The starting design is a 71-residue helical minibinder that lays its second and third helices against a largely helical face of non-specific lipid transfer protein GPI-anchored 8 from Arabidopsis thaliana.

Target sequence: QFFGDVQQAMRCVAKLMPCQPYIHLSIPPPPLCCNPMKQIAEKDVSCLCTAFKHPDLLRFLALTKENAIKILDSCGINHDPSVCNKTNPSSPAALPEAATS

Starting design: NNVNYSRRELKIIIRIEERKIRREIKKLRPEKAKTARRFFRSVKAAPDPQEKKDLLIFLLSAIRRVIRAQQ

Computed backbone of the complex, before any changes:
């Protein structure tokens, strides 16, 4: 079934939860929040994209794509806000390689 | 001290966490409960017992957070 995609989304959102107290605050998030976000943005951007495909999961946890992006900005993480919509960054290259197997 | 659980121990933990989740879902407003039940079904389908345990613990924590927010 499609449960693996939701499970991946949950694993990814779990990594964002240290940031949840800071989405409504005007202060810079601490390293407890920013370090996992930086790791995801640099090494696992597809994880974020999977989470963004499940807005009901985000909403359940009082998160949105917009607050997640704002946290990245507040952490000073260089991130392309359109990365999940691009053909370039994460999914397309992986998909052709997996398909050729 | 939480290094490795045997397969039997994981089954017991999973049953306990699932029972807790079912109890906590009853405390959610209907729209939230519907969403939580969807995620619960997805987590129950996880094939790896260690991963299932970890996801159940996360889901329970998430549900409890939502319950606290339902003022």
């Amino acid at each position: 079934q499609f449960f693996g995609d939701v499970q991946q989304a949950m694993r990814c959102v779990a990594k964002l939860m240290p940031c949840q107290p800071y989405i409504h605050l005007s202060i810079p998030p601490p390293p407890l929040c920013c370090n996992p976000m930086k790791q995801i943005a640099e090494k696992d951007v597809s994880c974020l994209c999977t989470a963004f495909k499940h807005p009901d999961l985000l909403r359940f946890l009082a998160l949105t794509k917009e607050n997640a992006i704002k946290i990245l900005d507040s952490c000073g993480i260089n991130h392309d806000p359109s990365v999940c919509n691009k053909t370039n960054p994460s999914s397309p290259a992986a998909l052709p390689e997996a398909a050729t197997s | 001290n939480n290094v490795n659980y045997s397969r039997r121990e994981l089954k017991i933990i999973i049953r306990i966490e699932e029972r807790k989740i079912r109890r906590e879902i009853k405390k959610l407003r209907p729209e939230k409960a519907k969403t939580a039940r969807r995620f619960f079904r997805s987590v129950k389908a996880a094939p790896d017992p260690q991963e299932k345990k970890d996801l159940l613990i996360f889901l329970l924590s998430a549900i409890r957070r939502v319950i606290r927010a339902q003022q």

All structures and binding effects described here are computed predictions, and none is an experimental finding.

Binder residues K32, T35, A36, F39, I63 and V66 surround target F60, while F58, V43 and L59 meet target M10. Binder S42 and A45 rest against target F3, and L55 against target Q7. Salt bridges join binder R38 to target D56 and binder E51 to target R11. Each round edits the best design so far.

## Round 1: A46V and A62H

Binder A46, in a loop, only grazes target Q7, and A62 in helix 3 grazes target F60 and L61. Enlarging both is predicted to impair binding. The variant cannot be placed reliably on the target, so crowding is only a possible explanation.

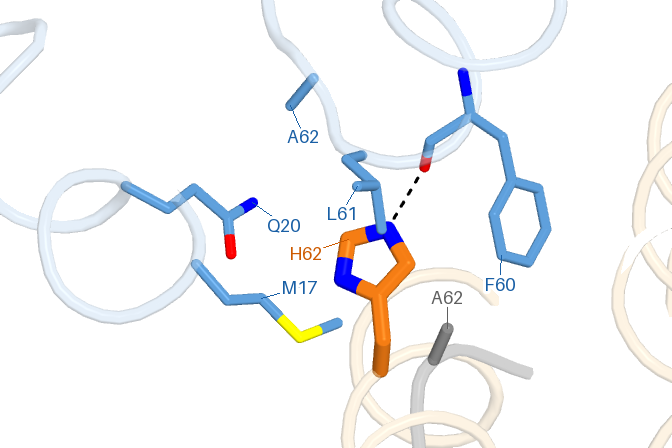
A62H is shown near target M17, Q20, F60 and L61, with the old side chain gray, the new one orange and target residues blue. Only one of the repeated predictions is pictured each time, with dashes for its possible hydrogen bonds; the text goes by what most predictions agree on, which may be fewer bonds.

## Round 2: F39L and V66D

F39 in helix 2 lies against target V6, D56, L57 and F60, and V66 in helix 3 also meets target F60. The variant is predicted to bind far worse. No dependable complex emerges, though a carboxylate beside an aromatic ring is plausibly costly.

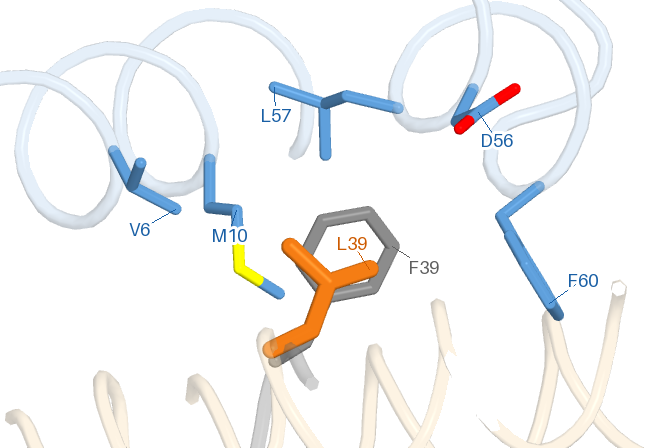
F39L is shown with target V6, M10, D56, L57 and F60.

## Round 3: F39L and S42Y

F39L is now paired with an edit to S42 in helix 2, which touches target F3 and V6 and hydrogen bonds to the F3 backbone. Predicted binding is essentially unchanged, and neither edit is kept. L39 retains target L57 and F60, while Y42 trades the bond to target F3 for one to target Q1. Unless the tyrosine masks a loss, this suggests that V66D did most of the harm in round 2.

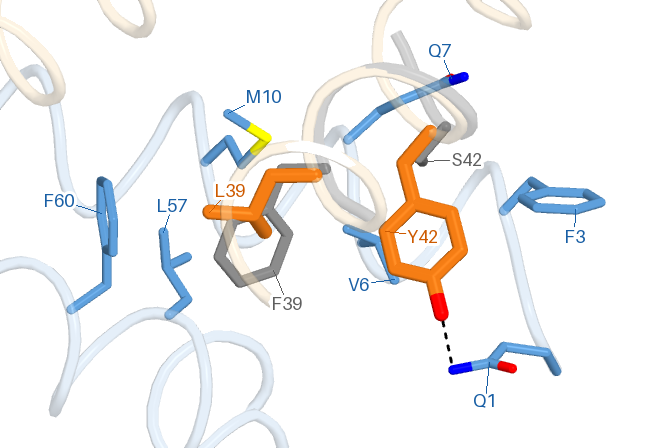
S42Y and F39L are shown with target Q1, F3, V6, L57 and F60.

## Round 4: T35Y and A45I

Along helix 2, T35 touches target F60 and A45 touches target F3. The variant is level with the starting design by the score and is set aside. Y35 meets target D56 and hydrogen bonds to target R59, and I45 stays on target F3. The loss of binder R38's salt bridge may offset these gains.

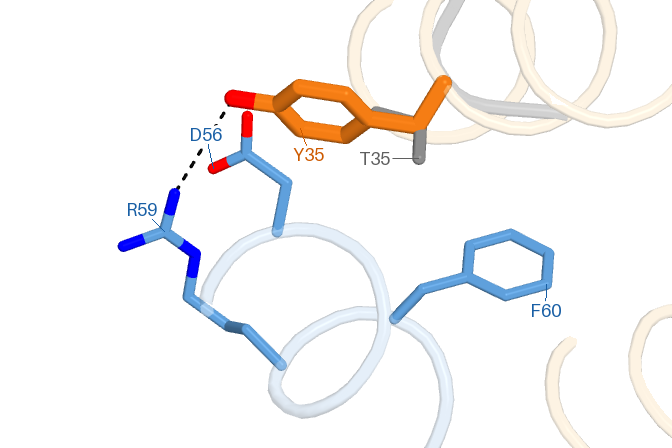
T35Y is shown beside target D56, R59 and F60.

## Round 5: F39L, S42E and A46V

These edits replace the ring beside target F60, the serine bonded to target F3 and the alanine near target Q7. Together they are predicted to destabilize the complex. All three new side chains find contacts, but the hydrogen bond to target F3 and the salt bridge to target D56 disappear. E42 also puts a charge against nonpolar target F3 and V6, which may contribute.

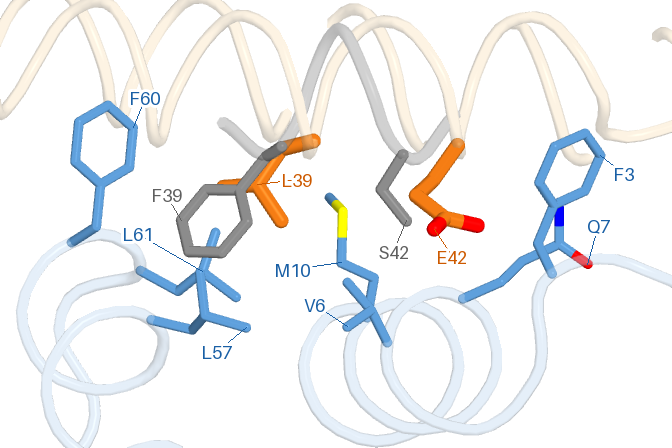
F39L and S42E are shown with target F3, V6, Q7, M10 and F60.

## Round 6: E51D

E51 in helix 3 forms the salt bridge with target R11. Shortening it by one methylene is predicted to improve binding, and E51D is carried forward. D51 keeps the bridge, and binder R41 gains contact with target F3. The shorter acid may hold the same charge pair at less cost in flexibility.

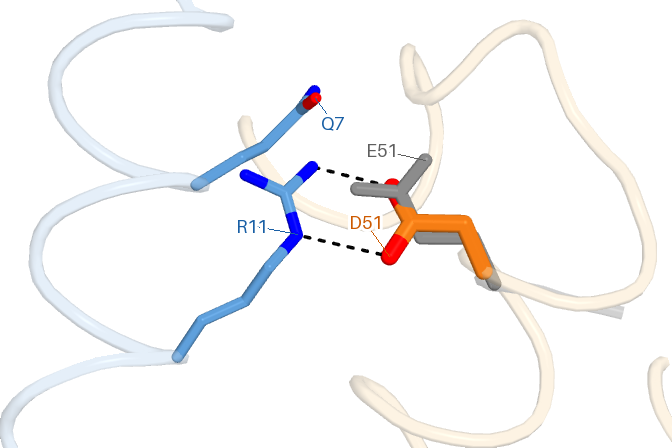
E51D is shown with target Q7 and R11.

## Round 7: A36W, S42V and V66M

A36 in helix 2 and V66 flank target F60, while S42 bonds to the backbone of target F3. The variant is expected to be a much weaker binder. Its placement is uncertain, but two bulkier side chains may leave too little room for target F60, and valine lacks serine's hydroxyl.

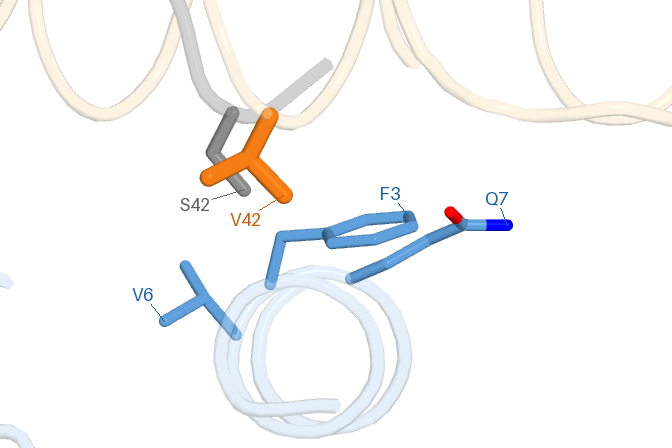
S42V is shown with target F3, V6 and Q7.

## Round 8: F39L and R65V

F39 sits on the patch around target F60, and R65 in helix 3 touches target M17 and hydrogen bonds to target Q20. Replacing both makes no clear difference to predicted binding, so the best design so far stands. L39 contacts target M10 and F60, and V65 contacts target Q20. New hydrogen bonds from binder K32 to the target backbone may balance the lost bridge to target D56.

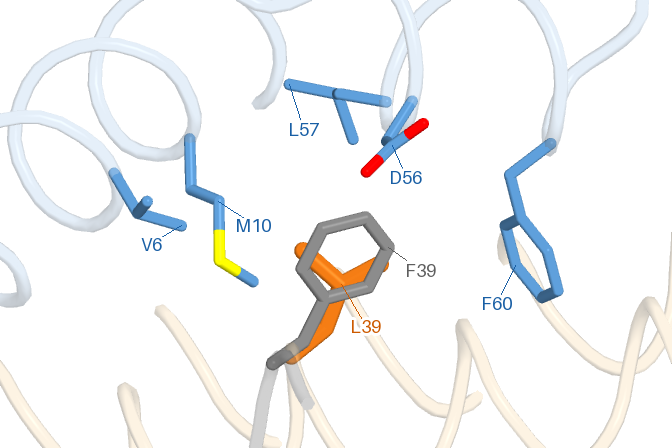
F39L is shown among target V6, M10, D56, L57 and F60.

## Round 9: E24Q and R65V

R65, beside target M17 and Q20, is now edited along with E24, a helix 1 residue with no lasting target contact. This variant is superior by the score, and both edits are kept. V65 rests on target Q20 and L61, binder F39 gains target M10, and binder F58 gains target L57, although S42 loses its hydrogen bond to target F3. Closer nonpolar packing is a likely reason. Q24 remains out of contact, but its effect on charge cannot be separated out.

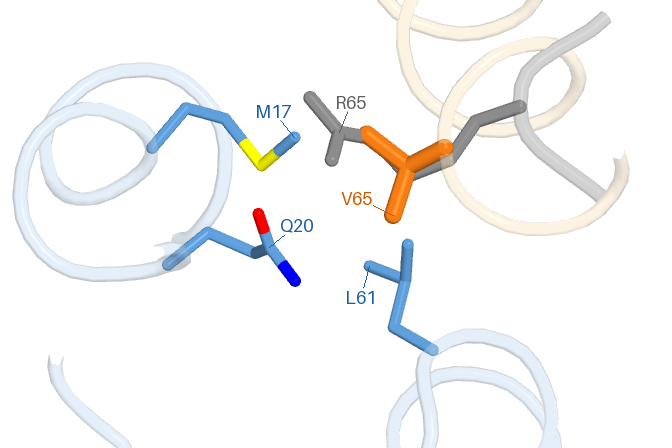
R65V is shown with target M17, Q20 and L61.

## Round 10: S42A and D48N

S42 now touches target F3 and keeps a backbone hydrogen bond with target Q7, while loop residue D48 has no regular partner on the target. The pair is predicted to leave binding much as it was and is not adopted. A42 preserves both interactions and adds target V6, suggesting that the hydroxyl is dispensable here.

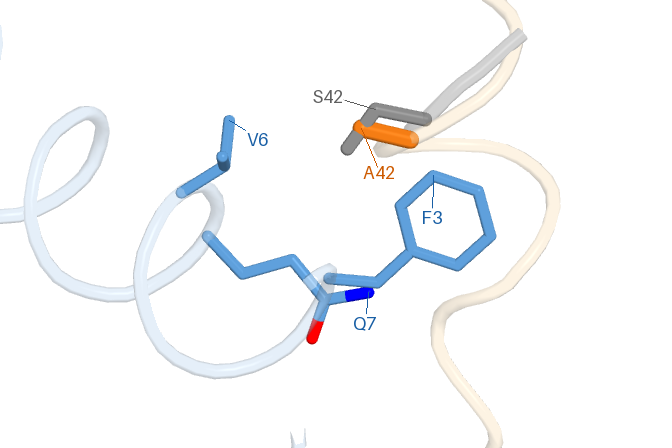
S42A is shown with target F3, V6 and Q7.

## Round 11: R38Y, S42A and S61T

R38 in helix 2 pairs with target D56, S42 touches target F3, and S61 in helix 3 brushes target M17. The edits are predicted to stabilize the complex, and all three are carried forward. Y38 gives up the salt bridge to lie on target F3 and V6, and binder L59 meets target M10. A42 and T61 keep their predecessors' contacts. Aromatic cover for the nonpolar patch is a reasonable explanation, although no variant tests R38Y alone.

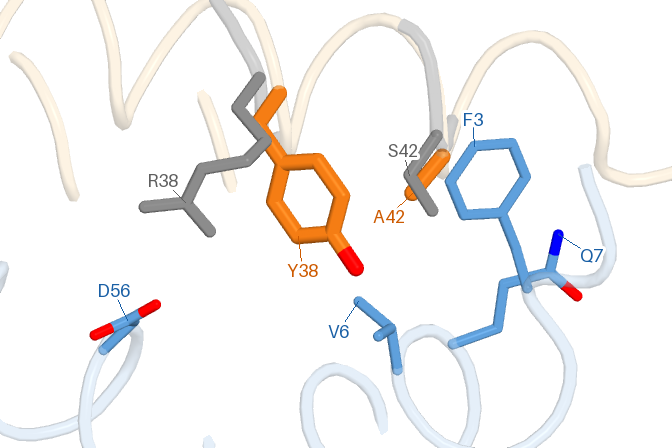
S42A and R38Y are shown with target F3, V6, Q7 and D56.

## Round 12: K32E

K32 in helix 2 leans on target F60. Reversing its charge has little predicted effect, and lysine stays. E32 makes only glancing contact with that ring, while binder A62 now packs against it, so position 32 appears to contribute little.

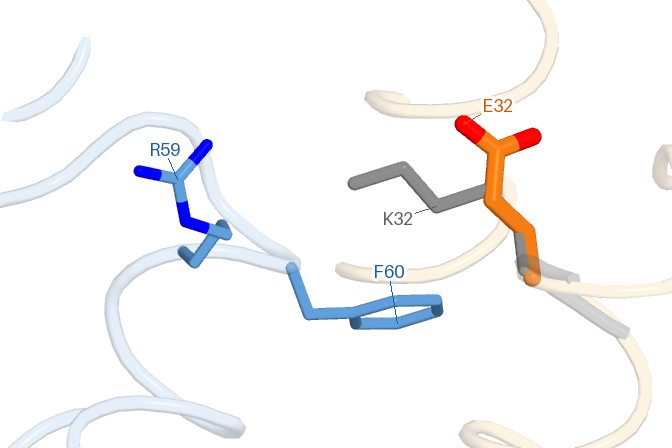
K32E is shown beside target R59 and F60.

## Round 13: T61S and V66I

In helix 3, T61 lightly touches target M17 and V66 sits against target F60. The variant is predicted to bind worse. S61 and I66 keep the same partners, but binder K32 and F39 both lose target F60. Isoleucine's extra carbon may disturb the fit around that ring, though T61S could share the cost.

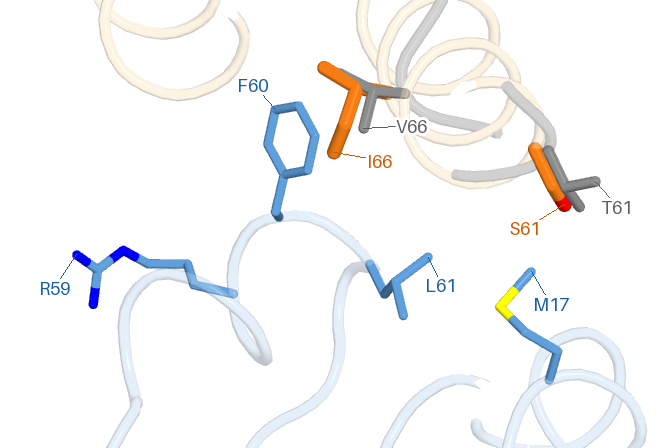
V66I and T61S are shown with target M17, R59, F60 and L61.

## Round 14: A42E and D51E

A42 lies against target F3, and D51 pairs with target R11. Glutamate at both positions is predicted to impair binding severely. E51 keeps the bridge, but E42 presses on target F3 and V6, binder Y38 and A45 lose target F3, and F39 loses target F60. A charge on the nonpolar patch probably compounds the reversal of round 6.

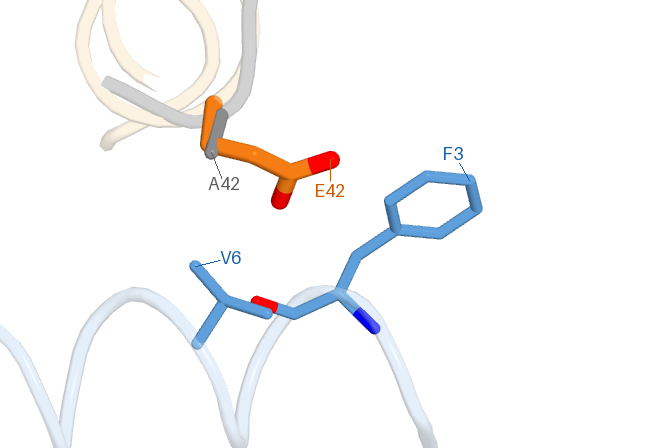
A42E is shown with target F3 and V6.

## Round 15: L55E

L55 in helix 3 spans target Q7, M10 and R11. With this single edit, the design is far inferior by the score. E55 retains only target R11, and binder D51 loses its salt bridge. The acid likely both removes nonpolar cover from target M10 and disrupts the neighboring charge pair.

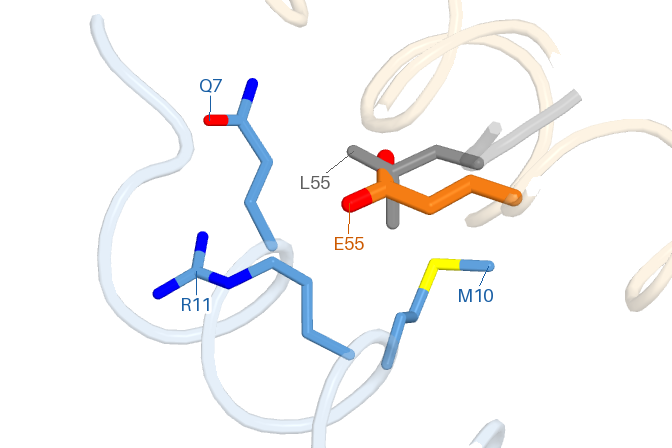
L55E is shown with target Q7, M10 and R11.

## Round 16: D51Q

D51, the partner of target R11, becomes a neutral amide. The result is expected to be a weaker binder. Q51 scarcely reaches target Q7 and R11 and cannot form a salt bridge, which points to the value of a negative charge here.

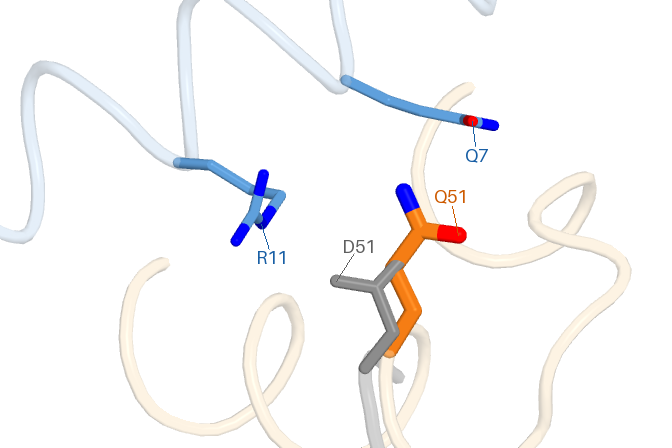
D51Q is shown with target Q7 and R11.

## Round 17: K32F, A36F and D51Q

K32 and A36 both touch target F60, and D51 bridges to target R11. The combination is predicted to destabilize the complex greatly. There is no trustworthy arrangement from which to read contacts. D51Q alone is unfavorable, and the added rings may deepen the loss by crowding target F60.

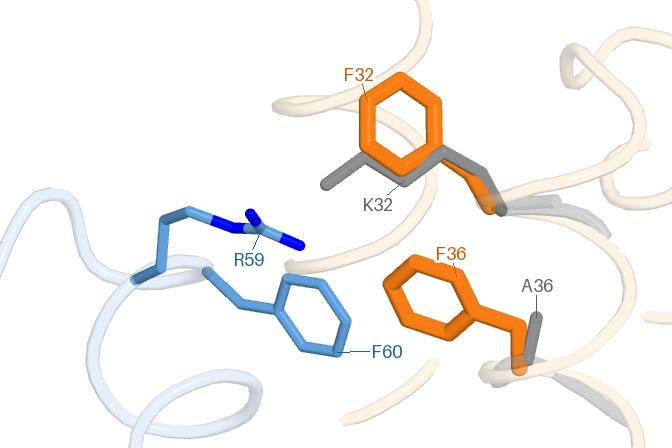
K32F and A36F are shown near target R59 and F60, with the old binder laid onto the new pose.

## What the target asks of a binder

The best design overall comes from round 11 and carries E24Q, R38Y, S42A, E51D, S61T and R65V. It is predicted to bind far better than the starting design, and its interface is modelled with confidence.

Final design: NNVNYSRRELKIIIRIEERKIRRQIKKLRPEKAKTARYFFRAVKAAPDPQDKKDLLIFLLTAIRVVIRAQQ

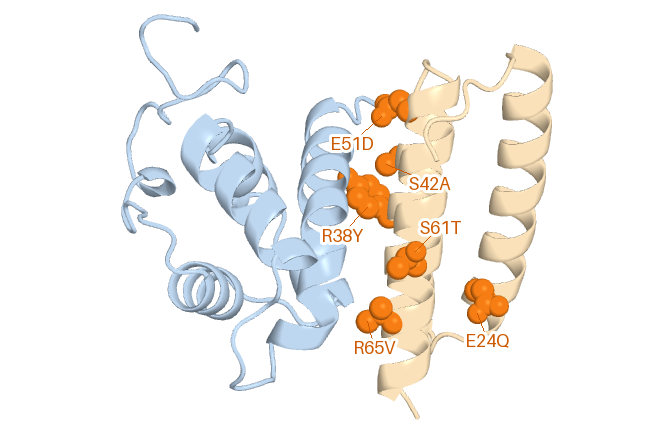
The final complex is shown with the target pale blue, the binder pale orange and side chains that differ from the start as orange spheres.

The predictions favor a mostly nonpolar face on helices 2 and 3. Binder F39 and F58 cover the target surface around M10 and L57, and binder L55 lies across target Q7, M10 and R11. Leucine can replace F39 in some combinations, without a net gain, while F58 is untested. The favored design also has an aromatic residue at 38 over target F3 and V6, an uncharged residue at 42 and a compact nonpolar one at 65, although these preferences rest on combined edits.

Single edits give the clearest guidance. The predictions prefer an acid at binder position 51 facing target R11, with aspartate ahead of glutamate, and strongly prefer leucine to glutamate at 55. Less directly, they argue against acids at binder positions 42 and 66, and against larger side chains at 36, 62 and 66, where small nonpolar residues appear to leave room for target F60.